# Nanobody mutations against a YdcF family protein

A helical methionine, flanked by a threonine and an alanine, marked the site where this nanobody met its target, the YdcF family protein of *Sulfobacillus harzensis*. Nearby lay hydrophobic strand residues and loops carrying both kinds of charge.

Target sequence: MDMIVILGGADLRARTDFGAHLFHDNLKALVLISGTPQETSTMTRWLTAHGVPDSRQMREAQSYSTWDNARHVGVLLRTMAADTVAVVTSSWHAPRAHAMFARVLRGNEVRLRFCPVPSRTTPWIALLEVLKTTVWLVHRI

Starting nanobody: DVQLQESGGGLVQAGGSLRLSCAASGSISSLHILGWWRQAPGKEREFVARIDEDGSTKLADSVKGRFTISIDSAENTLALQMNRLKPEDTAVYYCFAALDRLYWGQGTQVTVSS

Modelled complex:
């Protein structure tokens, strides 16, 4: 596992904690955090408090949507020729995130392993995820 | 900010060797991933090689066995040793470094004549 990607958004603490856990199971991995400037600043502090050195942290701080995450992180993964990447996100979000990353990385040899963090799902969250996925598929953005 | 500067490009006969260097403005040992991409005329950029901070390397299939990537800690440089060069290796070679984001050099031309 070359890299651990942590997606900003809901459950930020739980996602960050699990990313730190994965890092401690593979101390050579690079931890890439992706989200808004506020989210990445917060995740940086939490990762550092959990013993992830700043020298092991890479920040992509210009993503305001999951599609932004996929596009911006996808460029980084291609450029670094990443082999095996763990992507950390909430369990209810993993399917949509997977679809977006797979599209951006189509044809690339990178192997993505989505690592869902357990999270409460309500009917509203599930409905919203379906609607967001549908809008994304229709717009092809 | 990290600034990267390539050197060592030039004209070489097929079968020859060339060594590229990439100097970094900060300590190169603090960078997680360093590497090289290249772009031949009329073609898309392609990955050449990378080296991680622990010394692990990855090379593109097209250059395996001919190219070696290394870090020279004493000179604070990334190096690409290119042996048994082919005309197909003709390209602009760019170094990159990963830290808090990706940094790129300006590129150096390598021309391999037949």
């Amino acid at each position: 596992m070359d890299m651990i990607v942590i997606l900003g958004g809901a459950d930020l603490r739980a996602r960050t904690d699990f990313g730190a856990h994965l890092f401690h199971d593979n101390l050579k991995a690079l931890v890439l955090i992706s989200g808004t400037p506020q989210e990445t600043s917060t995740m940086t502090r939490w990762l550092t408090a959990h013993g992830v050195p700043d020298s092991r942290q890479m920040r992509e701080a210009q993503s305001y949507s999951t599609w932004d995450n996929a596009r911006h992180v996808g460029v980084l993964l291609r450029t670094m020729a990443a082999d095996t990447v763990a992507v950390v996100t909430s369990s209810w979000h993993a399917p949509r995130a997977h679809a977006m990353f797979a599209r951006v990385l189509r044809g690339n040899e990178v192997r993505l392993r989505f690592c869902p963090v357990p999270s409460r799902t309500t009917p509203w969250i599930a409905l919203l995820e379906v609607l967001k996925t549908t809008v994304w598929l229709v717009h092809r953005i | 900010d990290v600034q990267l500067q390539e050197s060592g490009g030039g004209l070489v006969q097929a079968g020859g060797s060339l060594r590229l260097s990439c100097a970094a403005s900060g300590s190169i040992s603090s960078l997680h991933i360093l590497g090289w991409w290249r772009q031949a005329p009329g073609k898309e950029r392609e990955f050449v090689a990378r080296i991680d901070e622990d010394g692990s390397t990855k090379l593109a299939d097209s250059v395996k066995g001919r190219f070696t990537i290394s870090i020279d800690s004493a000179e604070n440089t990334l190096a690409l040793q290119m042996n048994r060069l082919k005309p197909e290796d003709t390209a602009v070679y760019y170094c990159f470094a990963a830290l808090d984001r990706l940094y790129w050099g300006q590129g150096t031309q390598v021309t391999v004549s037949s």

Every structure and outcome here came from computation, with no laboratory measurement behind it. Numbering runs sequentially along each chain, without an antibody scheme, and each mutant was compared with the incumbent, the best design up to that point.

## E53->T

Binder E53, in CDR2, lay against target R56 and formed a salt bridge with it. Threonine was predicted to boost binding, and this mutant became the incumbent. T53 made no lasting contact, but binder D52 picked up a bridge to R56, while binder R50 lost its bridge to target D2. Thinning out three consecutive acidic residues may have eased repulsion within CDR2.

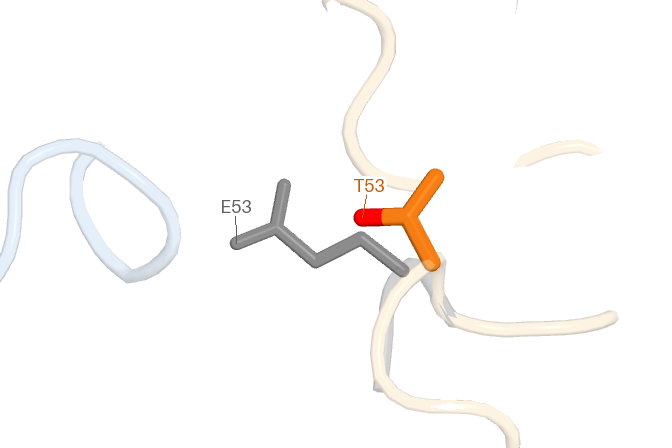
E53->T, with the old binder overlaid on the new pose, the old side chain gray and the new one orange; target residues, otherwise blue, are too distant to appear. In every panel, a dashed line is a polar contact in that particular model; the text goes by what most predictions agree on, which may be fewer bonds.

## K58->H

In CDR2, K58 paired with target D83 and rested on A81, hydrogen-bonding to its backbone. Predicted affinity was far lower with histidine. The nanobody could not be placed reliably, perhaps because a shorter, mostly neutral side chain could not replace lysine's reach and charge.

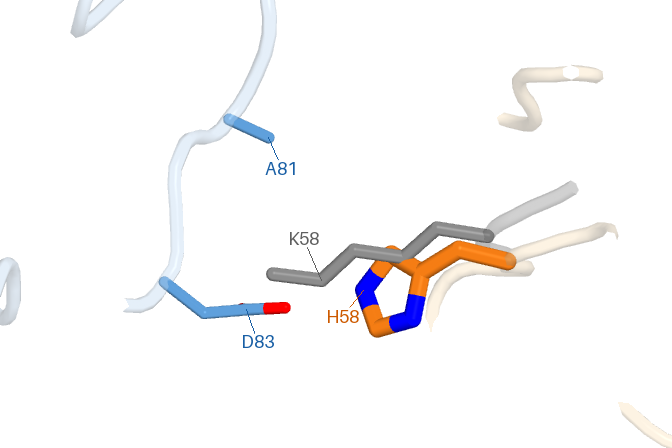
K58->H beside target A81 and D83.

## L102->K

The CDR3 residue L102 touched V75, L76 and T79 on the target helix. Lysine left predicted affinity about level and was not kept. It still met V75 and T79, suggesting that its long carbon chain could stand in for leucine.

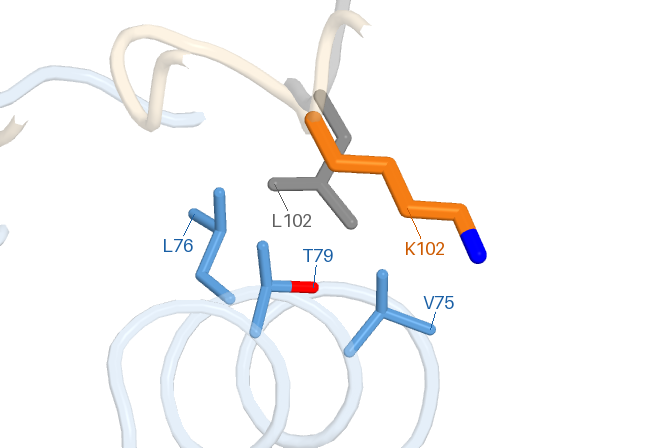
L102->K with target V75, L76 and T79.

## F96->L

F96, in CDR3, sat against target T79 and M80. Leucine was predicted to diminish binding sharply. It retained T79 but no longer reached M80, so the larger aromatic ring probably supplied important cover for the methionine.

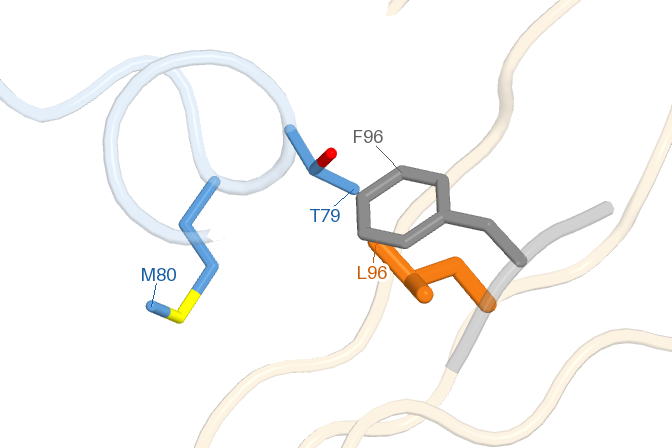
F96->L beside target T79 and M80.

## H32->N + T53->D + D100->N

H32, in CDR1, contacted target L30, S55 and M58 and hydrogen-bonded to the Q57 backbone. Binder T53 had no steady partner, and D100 in CDR3 only grazed target R59, E60 and L76. Predicted affinity was lower for the triple mutant. N32 kept L30 and bonded to target R56 and the S55 backbone, D53 displaced binder D52 as a partner for R56, and N100 stayed peripheral. The loss could not be assigned to one mutation.

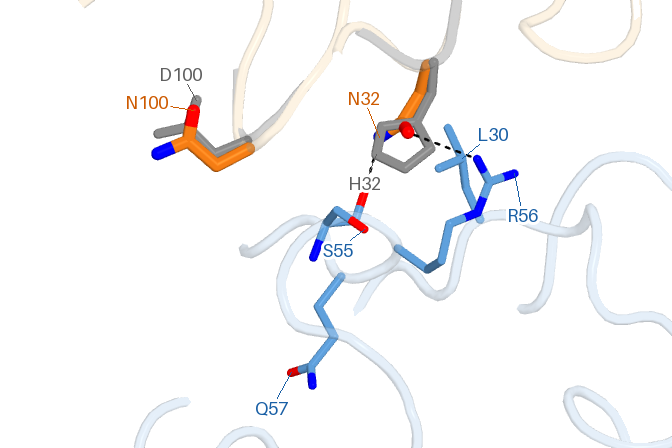
H32->N and D100->N near target L30, S55, R56 and Q57, with the old binder overlaid on the new pose.

## H32->D

Binder H32, with its contacts to target L30, S55, Q57 and M58, was next changed alone. Aspartate made predicted affinity far lower, and no dependable pose emerged. A small charged group was probably a poor substitute for a ring beside leucine and methionine.

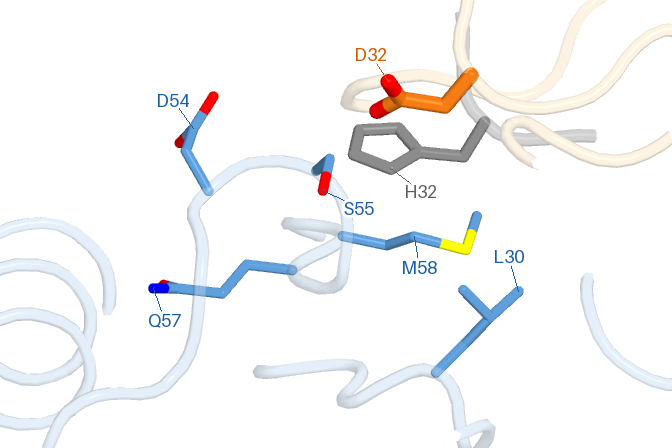
H32->D among target L30, D54, S55, Q57 and M58.

## D54->S

Binder D54, in CDR2, formed a salt bridge with target R56. Predicted binding hardly moved with serine, and the incumbent stayed. S54 only brushed R56; the bridge may have been dispensable because binder D52 also paired with that arginine.

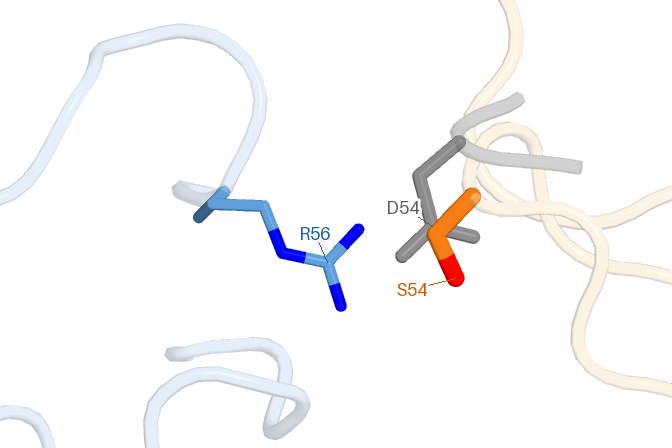
D54->S next to target R56.

## I33->L + R50->T + F96->L

All three binder residues touched target M80. I33 in CDR1 also met L30, R50 in CDR2 bonded to the M80 backbone, and F96 also met T79. Together the mutations were predicted to diminish binding greatly. The pose shifted, leaving L33 with only M80, L96 with only T79, and T50 without a steady contact. F96->L had already been costly alone, so the share of the other two was unclear.

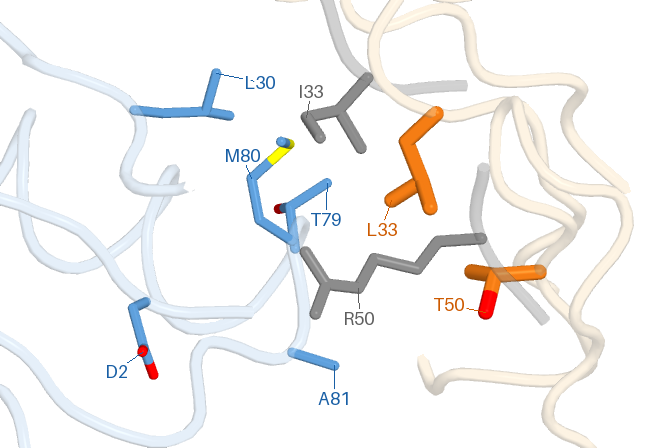
I33->L and R50->T with target D2, L30, T79, M80 and A81.

## A98->V

The small CDR3 residue A98 rested on target M80. With valine, predicted affinity was much lower. V98 reached both M58 and M80, but binder F96 lost M80 and binder D52 lost its bridge to R56. The branched side chain may have crowded the packing around the methionine.

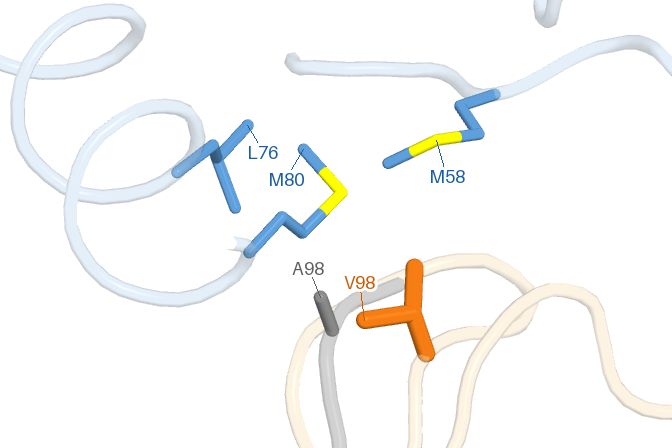
A98->V beside target M58, L76 and M80.

## I33->K

Binder I33 made hydrophobic contact with target L30 and M80. Predicted affinity was higher with lysine, which joined T53 in the incumbent. In a shifted pose, K33 lay along target D2, M3 and M80 and formed a salt bridge with D2, while binder H32 moved from Q57 and M58 toward R56. Lysine plausibly suited this boundary by offering carbon to the methionines and charge to the aspartate.

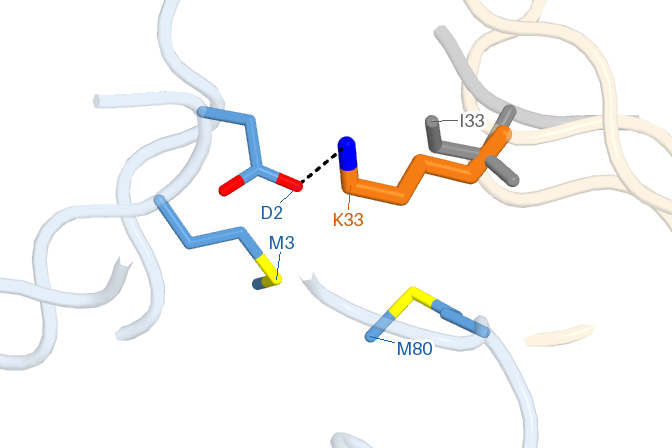
I33->K with target D2, M3 and M80, the old binder overlaid on the new pose.

## K33->W + R101->Q + L102->H

Binder K33 engaged target D2, M3 and M80. In CDR3, R101 skimmed target M58, and L102 touched M58, L76, T79 and M80. This combination was predicted to diminish binding severely. No trustworthy pose remained to explain why, although losing lysine's charge, adding tryptophan's bulk or putting histidine against the helix could each have contributed.

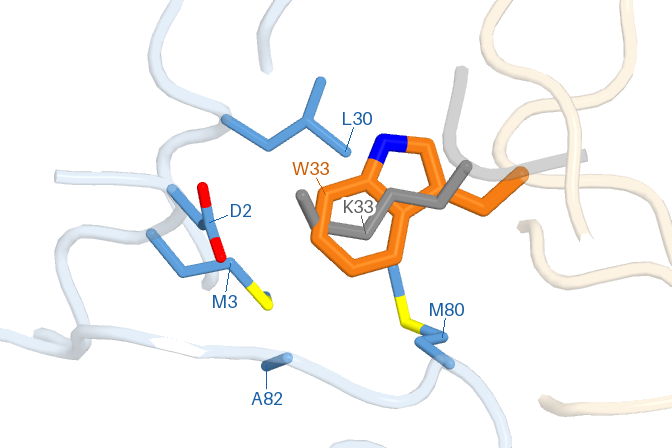
K33->W among target D2, M3, L30, M80 and A82.

## L34->I + T53->N + D54->S

L34, in CDR1, had no stable target contact; binder T53 lightly touched target R56, and binder D54 now leaned on K28. The three mutations were predicted to boost binding, and all were carried forward. N53 lay against K28 and hydrogen-bonded to its backbone, S54 grazed it, and I34 still had no partner. Binder H32 traded its bonds to S55 and R56 for the backbones of target D2 and K28. This rearranged network may explain the gain, though no mutation could be credited individually.

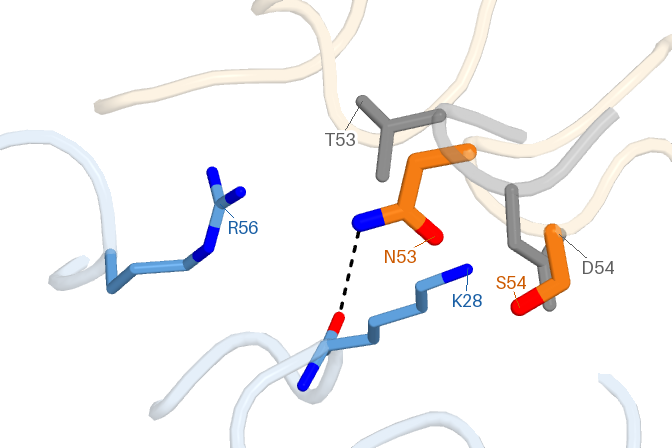
T53->N and D54->S near target K28 and R56.

## D100->L

Binder D100 made only glancing contact with target D54, Q57, M58 and R59. Leucine gave about the same predicted affinity and was not adopted. It remained just as loosely engaged, which probably made its chemistry matter little.

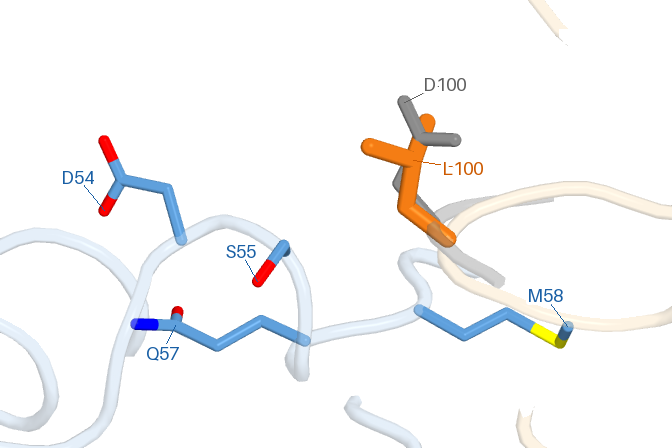
D100->L with target D54, S55, Q57 and M58.

## L99->F

L99, in CDR3, lay against target S55. Predicted binding was essentially unchanged by phenylalanine, so leucine stayed. The ring met the same serine and apparently found nothing more to cover.

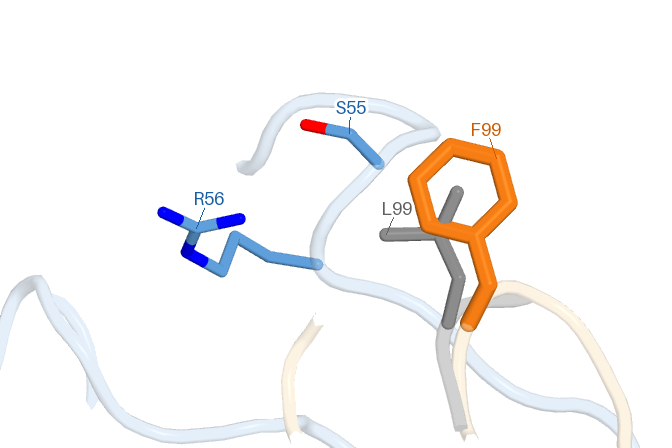
L99->F beside target S55 and R56.

## L99->R

The same binder leucine, touching target S55, was then changed to arginine. Predicted affinity held steady, and the incumbent remained. R99 contacted S55 without forming a salt bridge, consistent with a tolerant position at the rim.

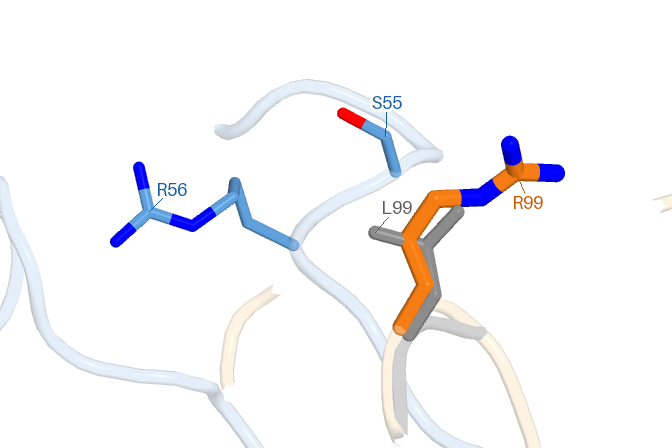
L99->R beside target S55 and R56.

## The resulting design

The best design carried I33->K + L34->I + E53->N + D54->S. Its predicted affinity was far higher than the starting nanobody's, and its interface was modelled with confidence.

Final sequence: DVQLQESGGGLVQAGGSLRLSCAASGSISSLHKIGWWRQAPGKEREFVARIDNSGSTKLADSVKGRFTISIDSAENTLALQMNRLKPEDTAVYYCFAALDRLYWGQGTQVTVSS

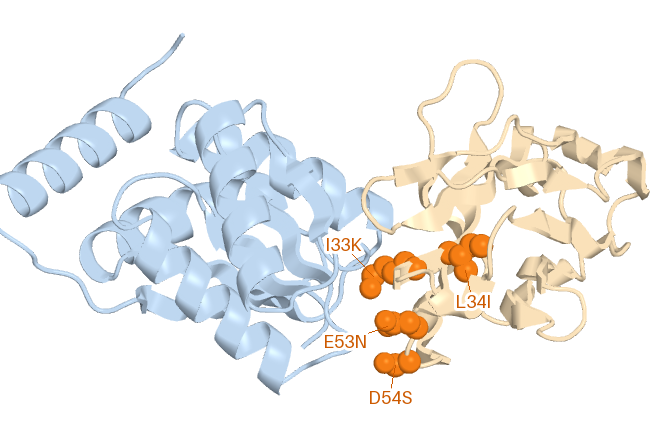
The final complex, with the target pale blue, the binder pale orange and side chains that differ from the start as orange spheres.

## What this target wanted

The predictions favored close packing around target T79 and M80, with an aromatic ring at binder position 96 and a small residue at 98. Binder L102 and the unmutated framework residues W37, F47 and W104 completed the cover of the helix and adjoining A81.

Around that core, they favored long, positive binder side chains facing target aspartates: K33 for D2 and K58 for D83. Binder H32, R50 and N53 supplied hydrogen bonds to the target backbone, although the contributions of the last two were never isolated.

Binder positions 54, 99, 100 and 102 tolerated the single mutations tried. The predictions argued against shrinking F96 to leucine, enlarging A98 to valine, replacing K58 with histidine, or placing aspartate at position 32.